# Designing a minibinder for a phosphopantetheine-binding protein

An exposed leucine near the start of a helix marks this site on a bacterial phosphopantetheine-binding protein. Nearby lie a serine, an arginine and a hydrophobic patch, all contacted by two helices of a 63-residue minibinder. The structures and outcomes here are predictions, with no affinity measurements behind them.

Target sequence: MNFFFFLYEAPKGEVEELLAKHWCELLGIEQVSRNDSFFMLGGNSLLAVRLVSRLRSAGYTLGLQDIFASPCLVDMAKACHKAQEILEIPANVITAETVKITPEMLPLASMT

Starting design and first lead: SNAEKRALKAKLNRVLDRRFAYYFRTGASSRRISRLVERGERILDAIDDGDDPEDVERMIAAL

Modelled complex:
């Protein structure tokens, strides 16, 4: 049983602070703990769409699926990357020059 | 009006909830999810910009 919402912890690092800023703006609150959940604070699908858009404008990528899978600020920050850190690789592009290649290859964009 | 904008946003949110839930359940591609995000964002912008509610309703229905 994982109840982490009783302890306030300030956001730590550039990405958590950026997320916290946007969460505050979108949710209409003054501060968030790194252990807070986007949806427990009143987030919804419409606000999640805005969050993805604002992060993209700031040069970061965050998948909508990651918001639902990792709704806590600290966990969401781990899924949020600068656009140049991780590039989504087109399917069937497996070359030494493109990716850290293995025969098992990335499951991202895989056949599923 | 602001009340009308809130009603349109509530409707958009309900539709997006259903579409995203369906996409997650069926394993939709990240490209498909991203397009739905872009379409949803465009409609939300239209609501905030005060576009004709009838046009907004048609955009929502086309999701």
């Amino acid at each position: 049983m994982n109840f982490f919402f009783f302890l306030y912890e300030a956001p730590k690092g550039e990405v958590e602070e950026l997320l916290a800023k946007h969460w505050c703006e979108l949710l209409g609150i003054e501060q968030v703990s790194r252990n807070d959940s986007f949806f427990m604070l009143g987030g919804n699908s419409l606000l999640a769409v805005r969050l993805v858009s604002r992060l993209r404008s700031a040069g970061y990528t965050l998948g909508l699926q990651d918001i639902f899978a990792s709704p806590c600020l600290v966990d969401m920050a781990k899924a949020c990357h600068k656009a140049q850190e991780i590039l989504e690789i087109p399917a069937n592009v497996i070359t030494a020059e493109t990716v850290k290649i293995t025969p098992e290859m990335l499951p991202l964009a895989s056949m599923t | 009006s602001n009340a009308e904008k809130r009603a349109l946003k509530a409707k958009l949110n309900r539709v997006l909830d259903r579409r995203f839930a369906y996409y997650f359940r069926t394993g939709a591609s990240s490209r498909r999810i991203s397009r739905l995000v872009e379409r949803g964002e465009r409609i939300l912008d239209a609501i905030d910009d005060g576009d004709d509610p009838e046009d907004v309703e048609r955009m929502i229905a086309a999701l």

Residues belong to the binder unless marked as the target's.

## Variant 1

Q: Which way does predicted binding move with Leu16 to Glu, Asp17 to Leu and Ile33 to Leu?

A: Sharply downward, and no reliable pose emerges. Leu17 cannot keep Asp17's hydrogen bond to target Ser45, while Glu16 brings charge near target Leu46 and Val49. Either could hurt.

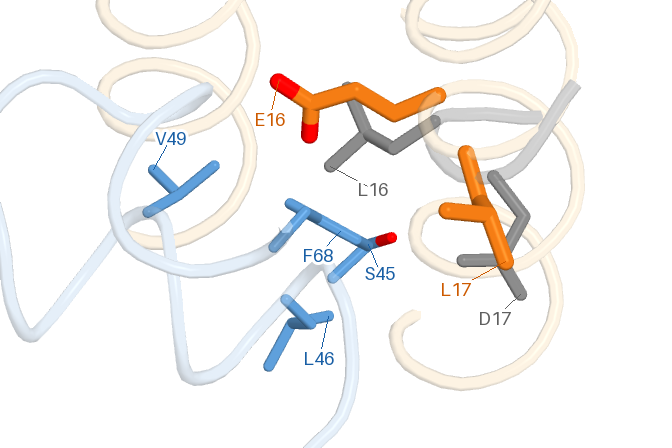
Asp17 to Leu and Leu16 to Glu, overlaid on the lead's pose (old side chains gray, new orange), with target Ser45, Leu46 and Val49 in blue. Dashes in these pictures mark polar contacts in a single prediction; the description keeps to bonds found in a majority of the models.

## Variant 2

Q: Do Lys9 to Arg, Leu16 to Phe and Asp17 to Asn make a poorer binder than the current lead?

A: Yes, a far poorer one is predicted, with no dependable placement. Leu16 only grazes target Ser45, Leu46 and Val49, yet a rigid ring may not fit there.

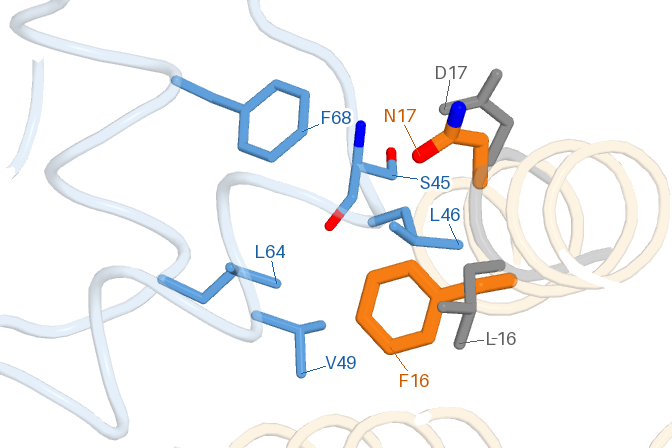
Leu16 to Phe and Asp17 to Asn, overlaid near target Ser45, Leu46 and Val49.

## Variant 3

Q: Does binding rise after Leu12 to Phe, Leu44 to Lys and Asp48 to Asn?

A: No, predicted binding falls steeply, and the pose is uncertain. Asn48 lacks the charge for Asp48's salt bridge with target Arg50, which Lys44 may also repel.

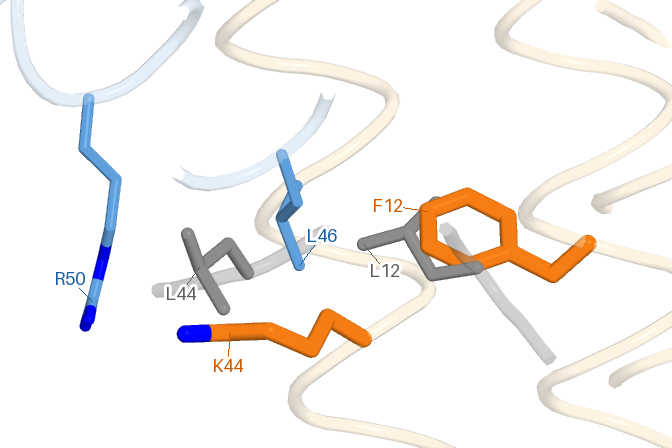
Leu44 to Lys and Leu12 to Phe beside target Leu46 and Arg50.

## Variant 4

Q: Would I regret ordering Leu16 to Met with Phe20 to Tyr?

A: Probably; modelled binding gets much worse, without a convincing complex. Phe20 rests against target Ser45, Val49 and Leu64, a largely nonpolar setting that may not suit an added hydroxyl.

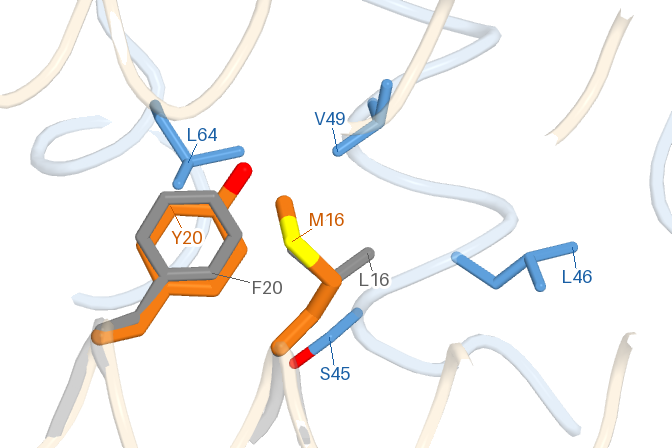
Phe20 to Tyr and Leu16 to Met, overlaid near target Leu46, Val49 and Leu64.

## Variant 5

Q: Does combining Lys9 to His, Leu12 to Phe and Asn13 to Asp outperform the current lead?

A: No, it is predicted to underperform badly, with no settled pose. All three original residues touch target Leu46, and Asn13 hydrogen-bonds to the target backbone at Ser45 and Leu46, so this cluster may be disrupted.

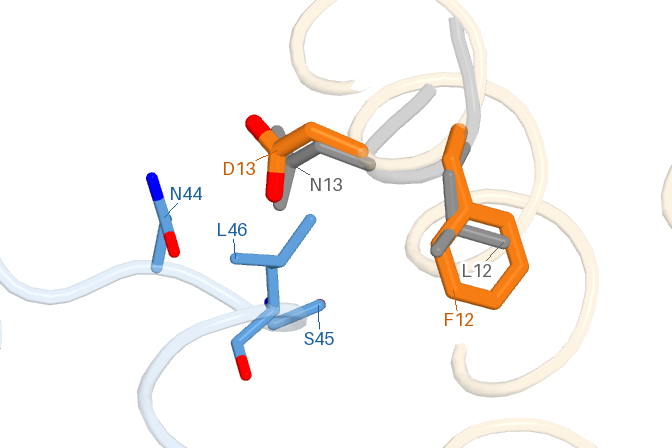
Asn13 to Asp and Leu12 to Phe, overlaid near target Asn44, Ser45 and Leu46.

## Variant 6

Q: Is Phe20 to Asn with Ile33 to Lys a gain or a loss?

A: A predicted loss. Asn20 retains only target Leu64, Lys33 trades that leucine for target Gln65, and Phe24 leaves target Phe68. A new salt bridge from Glu38 to target Arg56 apparently cannot repay the lost hydrophobic packing.

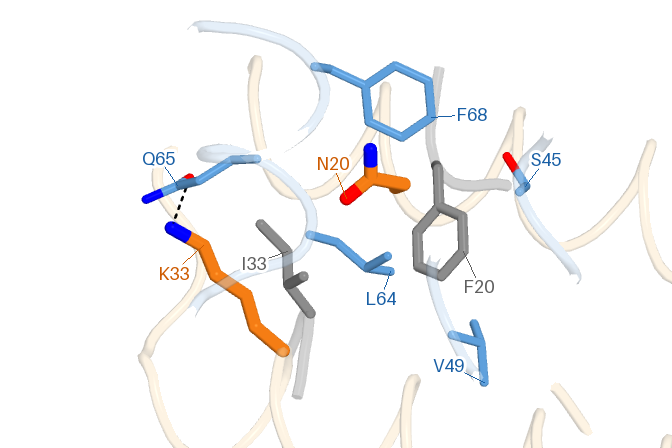
Phe20 to Asn and Ile33 to Lys beside target Val49, Leu64 and Gln65.

## Variant 7

Q: In which direction do Leu12 to Asn, Ser30 to Gly and Ile33 to Ser take binding?

A: Far downward in the prediction, leaving the pose unresolved. Polar side chains replace those covering target Leu46 and Leu64, and glycine may loosen the binder's second helix.

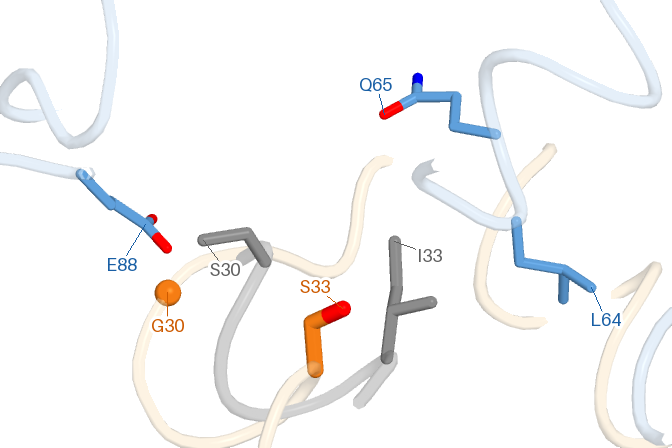
Ile33 to Ser and Ser30 to Gly, overlaid near target Leu64 and Gln65.

## Variant 8

Q: Is the variant with Phe20 to Trp and Glu41 to Gln a poorer binder?

A: Yes, it is computed to be much poorer, with no trustworthy pose. Tryptophan may be too large beside target Val49 and Leu64, though altering Glu41, which hydrogen-bonds to target Ser53, could contribute.

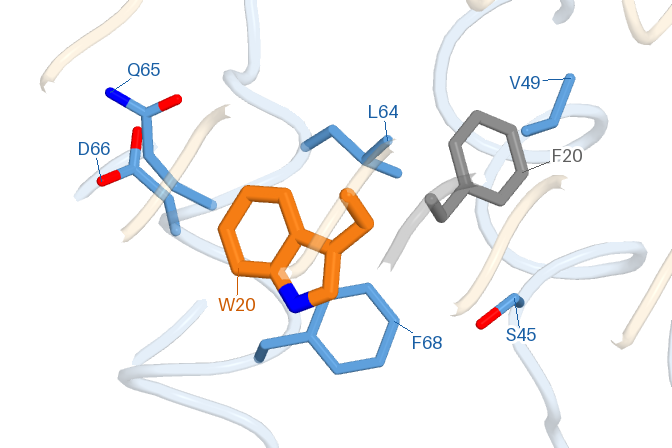
Phe20 to Trp beside target Val49, Leu64 and Phe68.

## Variant 9

Q: Do Phe24 to Tyr and Asp48 to Glu raise binding?

A: No, predicted binding drops sharply. Tyr24 keeps target Phe68 but loses target Leu64 and Gln65, while Glu48 still pairs with target Arg50. The binder shifts, bringing Leu16 onto target Leu46 and Phe20 onto target Phe68, apparently without making up the loss.

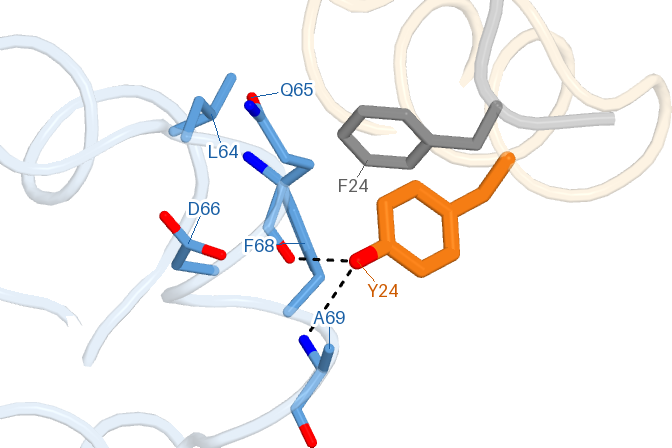
Phe24 to Tyr beside target Leu64, Gln65 and Phe68.

## Variant 10

Q: Would Asn13 to Leu, Ile33 to Tyr and Asp45 to Glu be an order to regret?

A: Probably; expected binding is far worse, and no clear pose results. Leucine cannot reproduce Asn13's side-chain hydrogen bonds to the target backbone, one plausible cause.

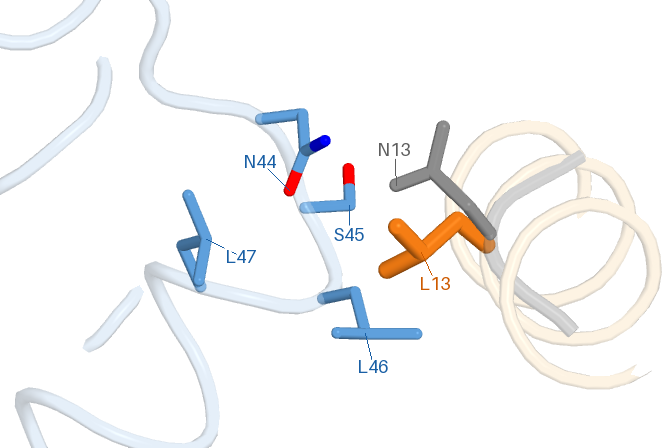
Asn13 to Leu, overlaid near target Asn44, Ser45 and Leu46.

## Variant 11

Q: Is it fair to say that Arg6 to Glu with Asp17 to Ser outperforms the current lead?

A: Yes, it is predicted to, and it becomes the current lead. Ser17 keeps the hydrogen bond to target Ser45, perhaps shedding water more easily than charged aspartate. Position 6 has no lasting target contact before or after, and neither mutation is tested alone.

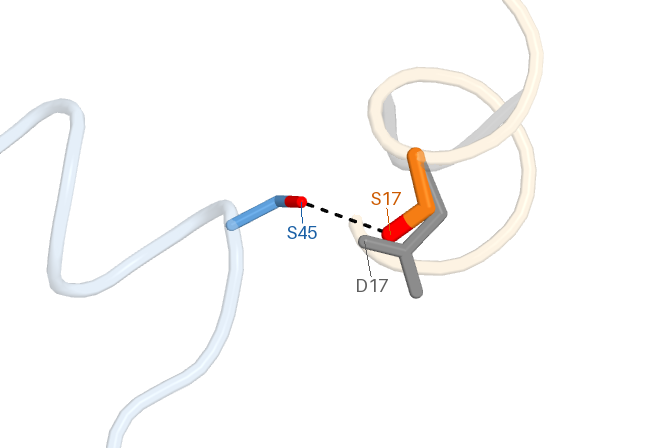
Asp17 to Ser beside target Ser45.

## Variant 12

Q: Would you call Lys5 to Ala, Glu38 to Arg and Leu44 to Ala a gain or a loss?

A: A computed gain, and all three carry forward. Ala44 gives up leucine's packing against target Leu46 and Arg50, but its backbone hydrogen-bonds to that arginine. Leu16 now meets target Leu46, while Glu41 leaves target Val49. The smaller side chain may let the helices settle differently; positions 5 and 38 make no steady contact.

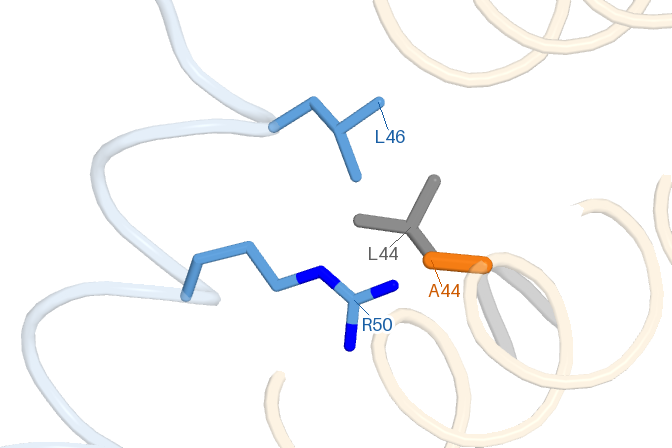
Leu44 to Ala beside target Leu46 and Arg50.

## Variant 13

Q: Which way does binding go with Lys9 to Asn, Val37 to Thr and Glu41 to Ala?

A: Upward, by prediction, making this the current lead. Asn9 stays against target Leu46 and adds a hydrogen bond to target Arg50. Thr37 keeps target Val52 and exchanges target Leu64 for Val49, while Ala41 loses the hydrogen bond to target Ser53.

Elsewhere, Ala44 now packs against target Arg50 instead of hydrogen-bonding to it, Asp45 loses its salt bridge there, and Phe24 leaves target Leu64. The new contacts may outweigh these losses, but no single mutation can take the credit.

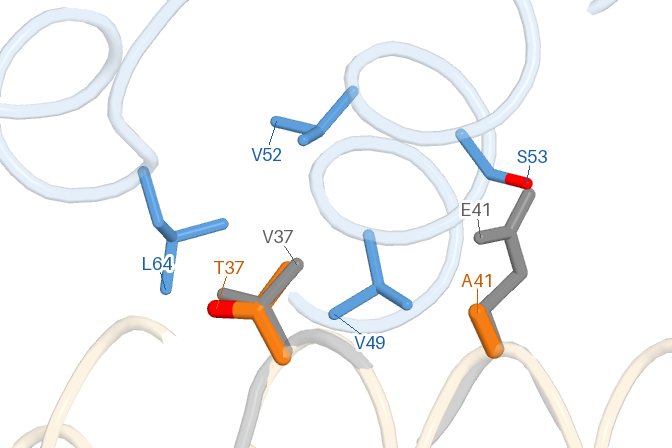
Val37 to Thr and Glu41 to Ala, with the earlier binder overlaid, near target Val49, Val52 and Ser53.

## Variant 14

Q: Do Asn9 to Asp, Ala21 to Gly and Tyr23 to Leu give a poorer binder?

A: No, a roughly equivalent one is predicted, so the lead stays. Asp9 still touches target Leu46 and turns the hydrogen bond with target Arg50 into a salt bridge, without evident benefit. Positions 21 and 23 have no stable target contacts.

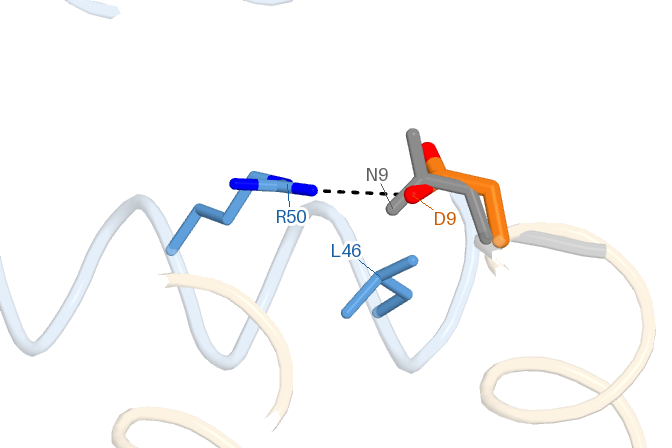
Asn9 to Asp beside target Leu46 and Arg50.

## Variant 15

Q: Does binding rise with Asn13 to Ser, Ile33 to Gln and Thr37 to Tyr?

A: No, modelled binding falls far, without a credible pose. Serine may be too short for Asn13's hydrogen bonds, and tyrosine may crowd target Val49 and Val52.

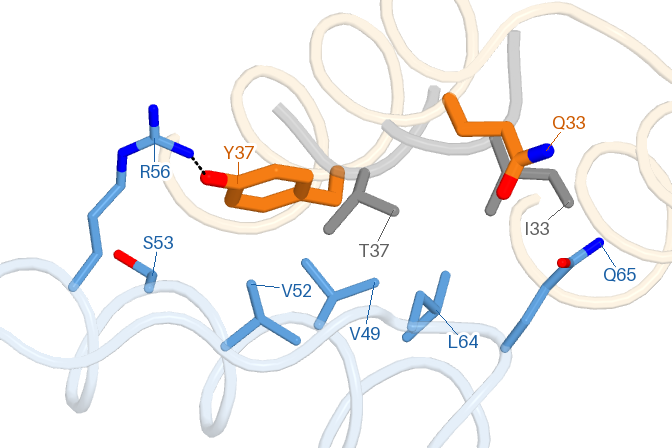
Thr37 to Tyr and Ile33 to Gln beside target Val49, Val52 and Leu64.

## Variant 16

Q: Would I regret choosing Thr37 to Ile, Arg38 to Lys and Ala41 to Lys?

A: Probably; predicted binding is much worse and the placement unreliable. Larger side chains at 37 and 41 might push the binder's second helix away from target Val49, Val52 and Ser53.

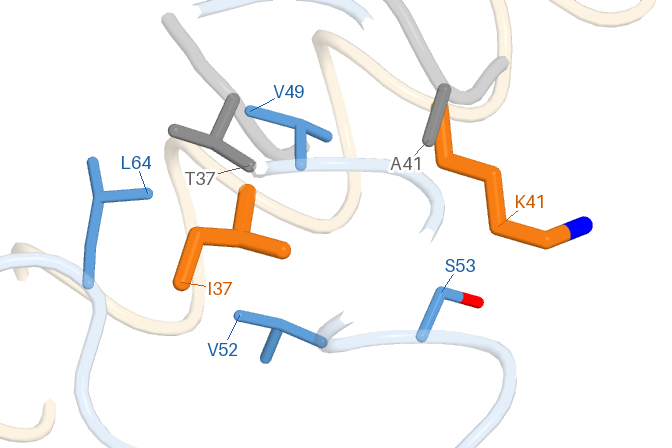
Thr37 to Ile and Ala41 to Lys beside target Val49, Val52 and Ser53.

## Variant 17

Q: Does the variant with Asn9 to Leu, Tyr22 to Glu and Phe24 to Met outperform the current lead?

A: No, predicted performance is on par, and the lead stays. Leu9 loses the hydrogen bond to target Arg50, Met24 touches only target Gln65, and Glu22 makes no steady contact. In a shifted pose, Ile33 leaves target Leu64 and Ala44 leaves target Arg50. Perhaps compensating, Phe20 moves from target Val49 to target Gln65 and Phe68, while Leu16 takes over that valine.

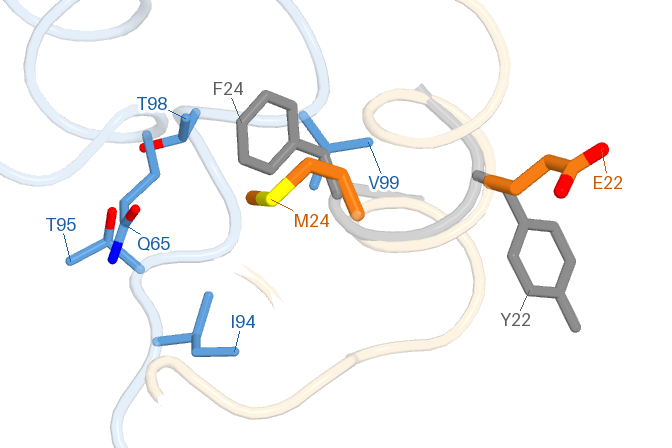
Phe24 to Met and Tyr22 to Glu, with the earlier binder overlaid, shown with target Gln65, Ile94 and Thr98.

## What this target wants

Variant 13 is the best overall, predicted to bind far better than the start. It carries the mutations of variants 11, 12 and 13.

Final sequence: SNAEAEALNAKLNRVLSRRFAYYFRTGASSRRISRLTRRGARIADAIDDGDDPEDVERMIAAL

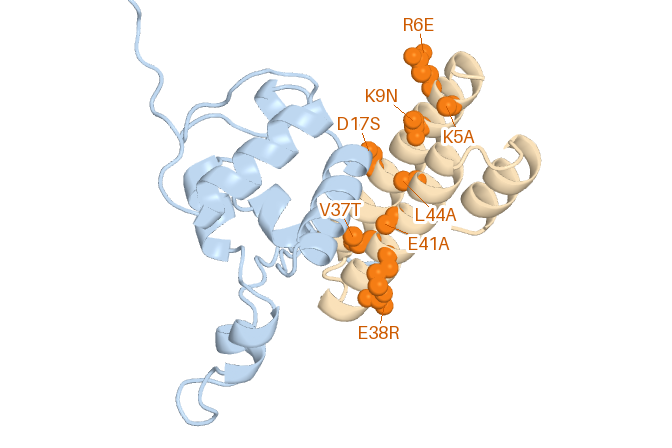
The final complex, target pale blue and binder pale orange, with side chains that differ from the start as orange spheres.

The predictions favor surrounding target Leu46 with Asn9, Leu12, Asn13 and Leu16. Neutral polar side chains supply the neighboring hydrogen bonds: Asn13 to the target backbone and Ser17 to target Ser45. Target Arg50 takes acidic Asp48, small Ala44 and a hydrogen bond from Asn9, although position 9 also tolerates Asp or Leu.

Hydrophobic Phe20, Phe24 and Ile33 cover the target's Val49, Leu64, Gln65 and Phe68, with compact Thr37 and Ala41 alongside. The predictions discourage replacing Asn13 or Phe20, putting polar residues at 33, or adding bulk at 37, though each warning rests on variants with several mutations.